# A nanobody on the surface of TusD

The nanobody covers a largely hydrophobic patch where a helix lies beside β-strands, bordered by a polar loop. The patch belongs to TusD, a sulfurtransferase complex subunit from Buchnera aphidicola.

Target sequence: MKFTIIVSSGIEKQGLISAYLFSYHLLKLKHKLIGVFFYSEGVLNSNSMILKKEKKLDVICKWEFLSNKFHFPLHICSNAGLRKGILSNVDAGILGFQEGNLRNSFQYSGLSEWFALVSKCDRMIHF

Starting nanobody: QVQLQESGGGLVQAGGSLRLSCAASGNVSSIFIMGWYRQAPGKEREFVAAIFRDGGTGYADSVKGRFTISRDNAKNTVYLQMNSLKPEDTAVYYCASDMMNYWGQGTQVTVSS

Every structure and outcome here reflects a computational prediction of the interface, not an experiment. Numbering runs sequentially along each chain, without an antibody scheme. All mutations are in the nanobody, and each mutant is compared with the parent sequence, the best design so far.

## The hydrophobic patch

Problem: What does F52S+G58Y, in CDR2, do to the complex?

Solution: It is predicted to destabilize it. In the parent, F52 rests against target Y39, L111 and F115, while G58 only grazes target L111 and S112. The mutant cannot be placed reliably, so its contacts are unknown. Serine may leave a cavity, or tyrosine may crowd the helix.

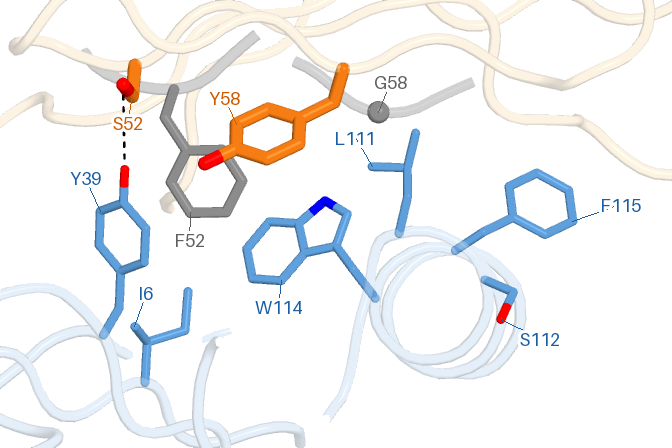
F52S+G58Y near target Y39, L111, S112 and F115, with old side chains gray, new ones orange and target residues blue. Throughout, dashed lines are the polar contacts of just the one model drawn; only those that persist from model to model count as bonds in the text.

Problem: How does I33Y+D98T, spanning CDR1 and CDR3, compare with the parent?

Solution: Predicted affinity is lower. Both original residues touch target M124, and I33 also meets target F115. No dependable model of the mutant emerges. Tyrosine may be too bulky here, but its effect cannot be separated from threonine's.

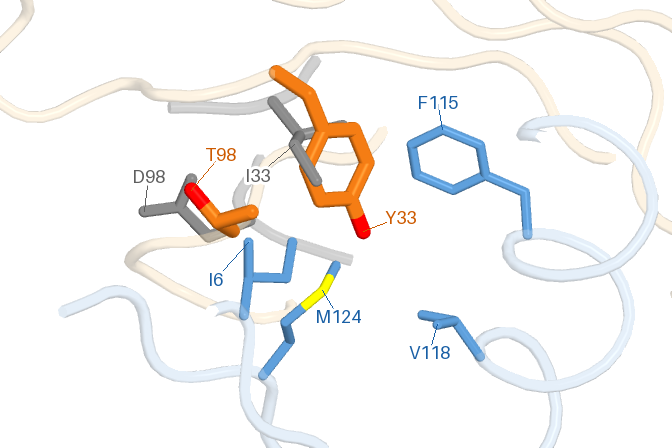
I33Y+D98T beside target F115 and M124.

## The edges of the patch

Problem: What follows from M100K in CDR3?

Solution: This mutation is predicted to destabilize the complex. M100 lies against S119 in the target's loop, and the lysine's position is uncertain. Lysine keeps a long, flexible chain but adds a charge, and the known contacts do not explain the loss.

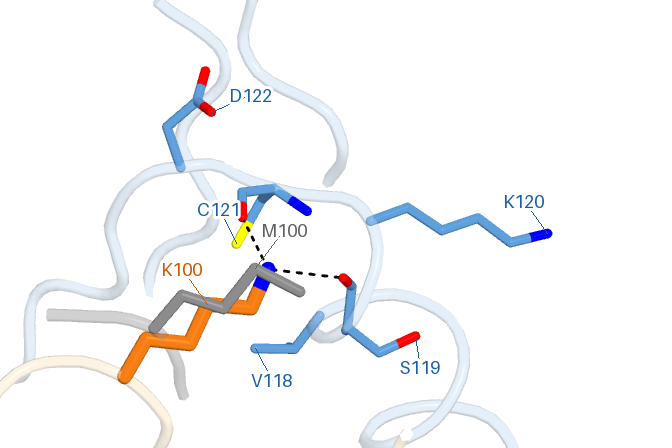
M100K beside target S119, K120 and D122.

Problem: How does CDR2 respond to G56L+G58R?

Solution: Predicted affinity falls. G56 brushes target Y39 and L111, and G58 sits at the fringe of target L111 and S112. With no trustworthy arrangement for the mutant, the cause is a guess: the side chains may lack room, or the loop may need glycine's backbone freedom.

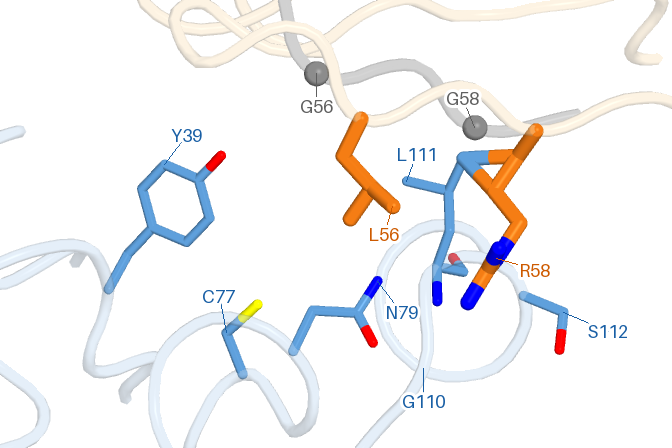
G56L+G58R near target Y39, L111 and S112.

Problem: What is the effect of N101L in CDR3?

Solution: The mutant has lower predicted affinity, and its binding mode is unresolved. N101 leans on target R123 and hydrogen-bonds to the backbone of target M124. Leucine is similar in size, but its side chain cannot hydrogen-bond, which may leave that strand without a polar partner.

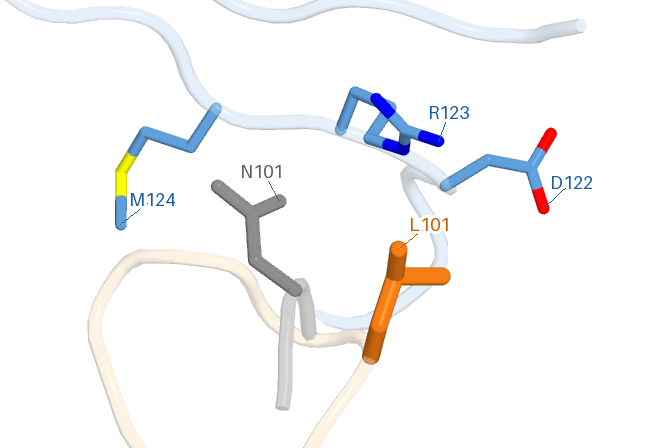
N101L beside target R123 and M124.

## The strands facing CDR1

Problem: How does F32W+D54T, across CDR1 and CDR2, fare?

Solution: The pair is predicted to destabilize the complex. F32 nestles among target I6, Y39, M124 and H126, while D54 touches and hydrogen-bonds to target Y39. The mutant's placement is doubtful. Tryptophan could overfill the site, or threonine could miss the hydrogen bond.

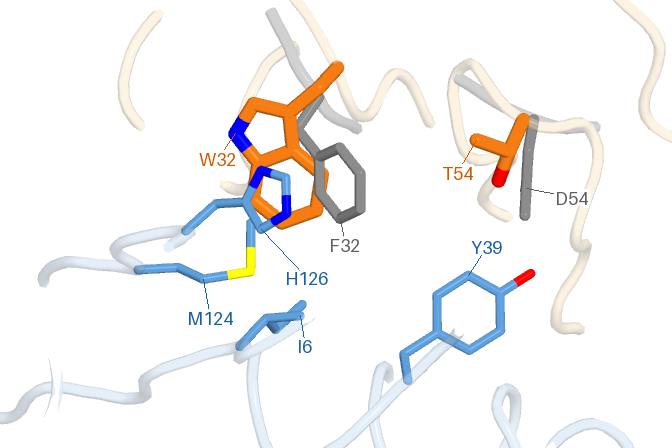
F32W+D54T with target I6, Y39, M124 and H126.

Problem: What happens with F32L+M99Y, in CDR1 and CDR3?

Solution: Predicted affinity drops, with no clear orientation on the target. Leucine offers the strands less surface than F32 does. M99 fits among target F115, V118, C121 and M124, where a rigid tyrosine ring may adapt less well than flexible methionine. Either mutation could be responsible.

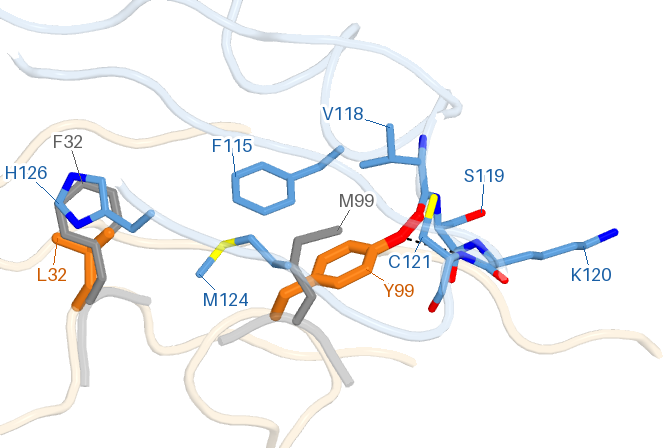
F32L+M99Y near target F115, V118, C121, M124 and H126.

Problem: What about F32L+F52R, in CDR1 and CDR2?

Solution: This combination is predicted to destabilize the complex. It removes both phenylalanine rings that contact target Y39, and puts a charge where F52 meets target L111 and F115. Burying that charge could be costly, though the modelled complex is too uncertain to show it.

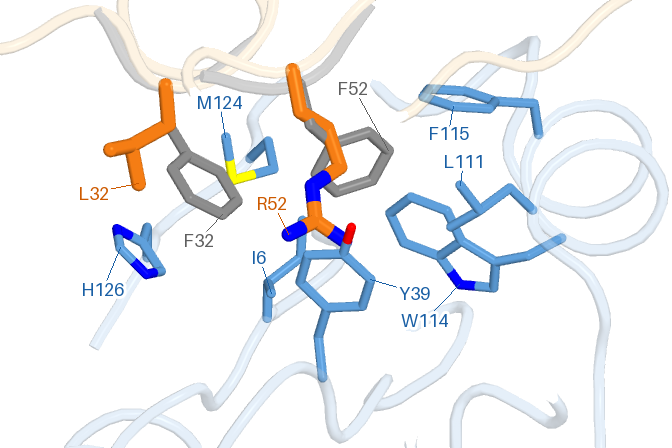
F32L+F52R laid onto the parent's pose, near target Y39, L111, F115 and M124.

Problem: What does I33D do in CDR1?

Solution: It lowers predicted affinity. I33 supplies a branched hydrocarbon against target F115 and M124. The mutant's contacts cannot be assigned, but aspartate would plausibly give up water there without gaining a compensating partner.

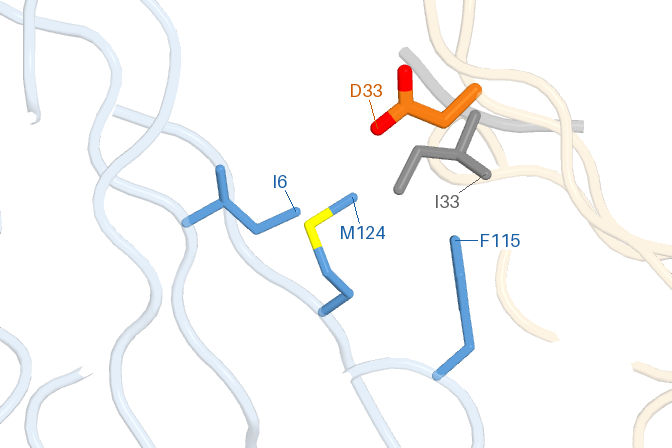
I33D laid onto the parent's pose, beside target I6, F115 and M124.

## Around target Y39 and F115

Problem: How does D54S in CDR2 affect the complex?

Solution: It is predicted to destabilize it, and the mutant has no convincing fit. D54 hydrogen-bonds to target Y39. Serine can also form hydrogen bonds, but it is shorter and uncharged, so it may be a poorer partner for the tyrosine hydroxyl.

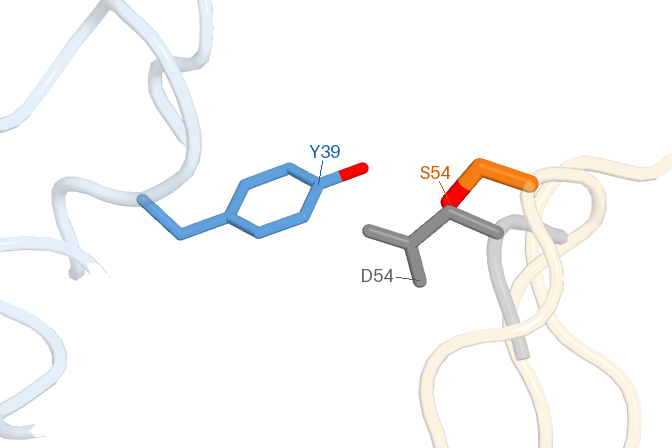
D54S next to target Y39.

Problem: Where does G58H+D98M, in CDR2 and CDR3, stand against the parent?

Solution: Its predicted affinity is lower, and its geometry is uncertain. Histidine adds a ring where G58 skims target L111 and S112, and methionine lengthens the side chain touching target M124. Crowding is possible at either site. Position 58 never changes alone, so its role stays unproven.

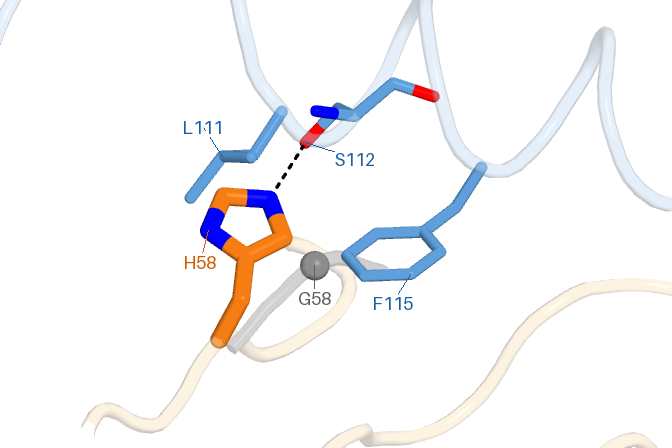
G58H near target L111, S112 and F115.

Problem: What comes of F52E+M100Y, in CDR2 and CDR3?

Solution: The mutations are predicted to destabilize the complex, and no reliable structure results. Glutamate seems ill suited to replace F52 against target Y39, L111 and F115. However, tyrosine also replaces M100 beside target S119 and may contribute.

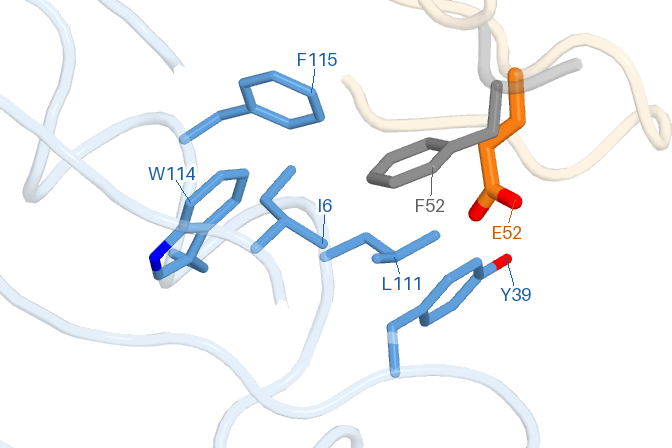
F52E laid onto the parent's pose, near target Y39, L111 and F115.

Problem: How does I33Q in CDR1 compare?

Solution: Predicted affinity is lower, with the mutant's contacts undetermined. Glutamine is neutral, so charge cannot be the whole explanation at this position. Together with the aspartate and tyrosine mutants, this suggests that target F115 and M124 prefer a compact, nonpolar neighbor.

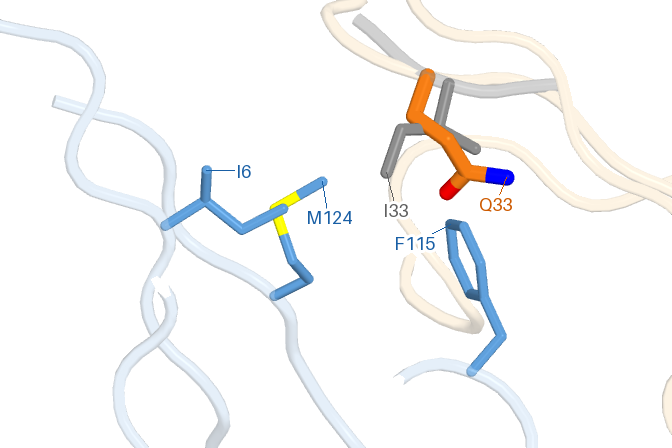
I33Q beside target I6, F115 and M124.

Problem: What is the result of F32V in CDR1?

Solution: The complex is predicted to be destabilized, and the binding mode is unclear. Valine is hydrophobic but probably too short to span target I6, Y39, M124 and H126 as F32 does. This single mutation suggests that size and shape matter as well as hydrophobicity.

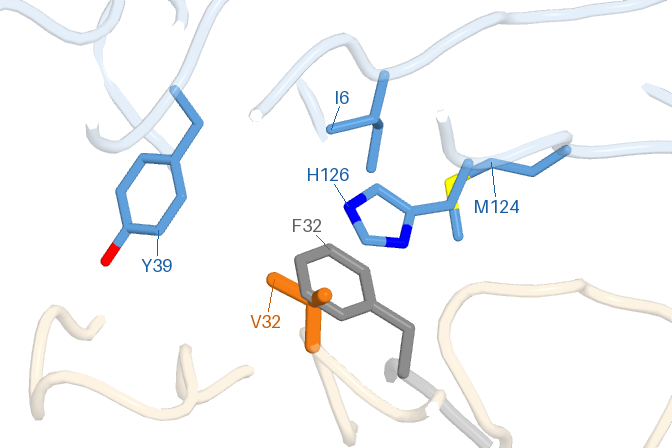
F32V among target I6, Y39, M124 and H126.

## The CDR loops along the helix and its adjoining loop

Problem: What does T57A+D98N, in CDR2 and CDR3, do to the complex?

Solution: Predicted affinity is much higher, and this mutant becomes the parent sequence. A57 only grazes target L111, as T57 does, and N98 keeps the contact D98 makes with target M124. The gains appear elsewhere. Framework Y37 hydrogen-bonds to the backbone of target S119, framework F47 settles against that serine, and F52 reaches target F37.

The contacts at the mutated positions do not explain the gain. Removing a charge beside M124 while keeping aspartate's shape may help, which would fit the poorer mutants carrying threonine or methionine at 98. Still, neither T57A nor D98N is tested alone, so neither can take the credit.

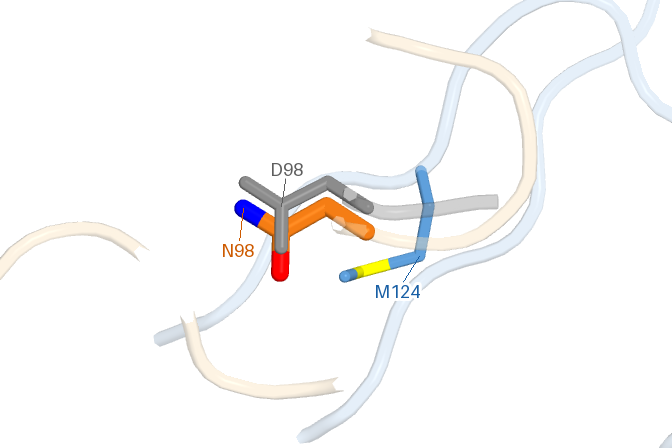
D98N beside target M124.

Problem: What does M100R in CDR3 do on the T57A+D98N background?

Solution: It is predicted to stabilize the complex and is carried forward. In this parent, M100 lies against target K120. R100 keeps that contact and adds a hydrogen bond to the backbone of target S119. Arginine's reach and multiple hydrogen-bond donors may suit this loop. Positive charge alone seems insufficient given M100K, although that mutant has a different parent.

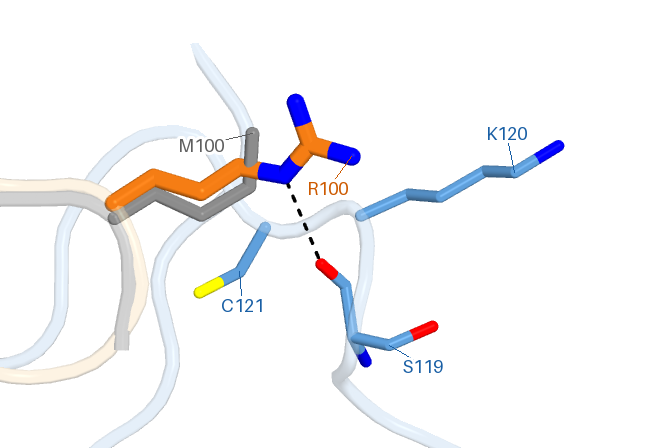
M100R beside target S119, K120 and C121.

## The whole interface

The best design is T57A+D98N+M100R. Its predicted affinity is much higher than that of the starting nanobody, and its modelled interface is moderately confident.

Final nanobody: QVQLQESGGGLVQAGGSLRLSCAASGNVSSIFIMGWYRQAPGKEREFVAAIFRDGGAGYADSVKGRFTISRDNAKNTVYLQMNSLKPEDTAVYYCASNMRNYWGQGTQVTVSS

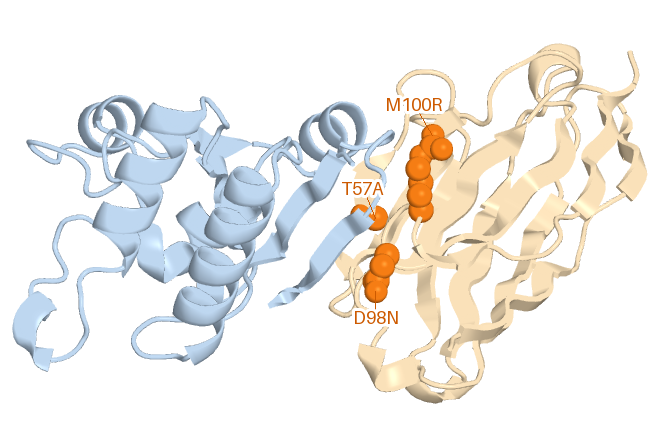
The final complex, with the target pale blue, the nanobody pale orange and the side chains that differ from the start shown as orange spheres.

The predictions favor a closely fitted hydrophobic center. Nanobody F32 covers target I6, Y39 and H126, compact I33 meets target I6, F115 and M124, and flexible M99 lies among target F115, V118, C121 and M124. F52 bridges the target's strands and helix, while F47 and A50 help enclose target F115.

Around this center, the predictions favor well-placed polar groups. Nanobody D54 pairs with target Y39, N101 with the backbone of target M124, and Y37 and R100 with the backbone of target S119. Framework E44 forms a salt bridge with target K120, and the Y59 backbone hydrogen-bonds to target S112. A57 and N98 are favored as a pair.

The predictions argue against shrinking F32, making I33 polar, shortening D54, making N101 nonpolar or, on the starting background, placing lysine at 100. More tentatively, since the evidence comes from double mutants, they discourage replacing F52 or M99, enlarging F32, or adding bulk at G56 and G58.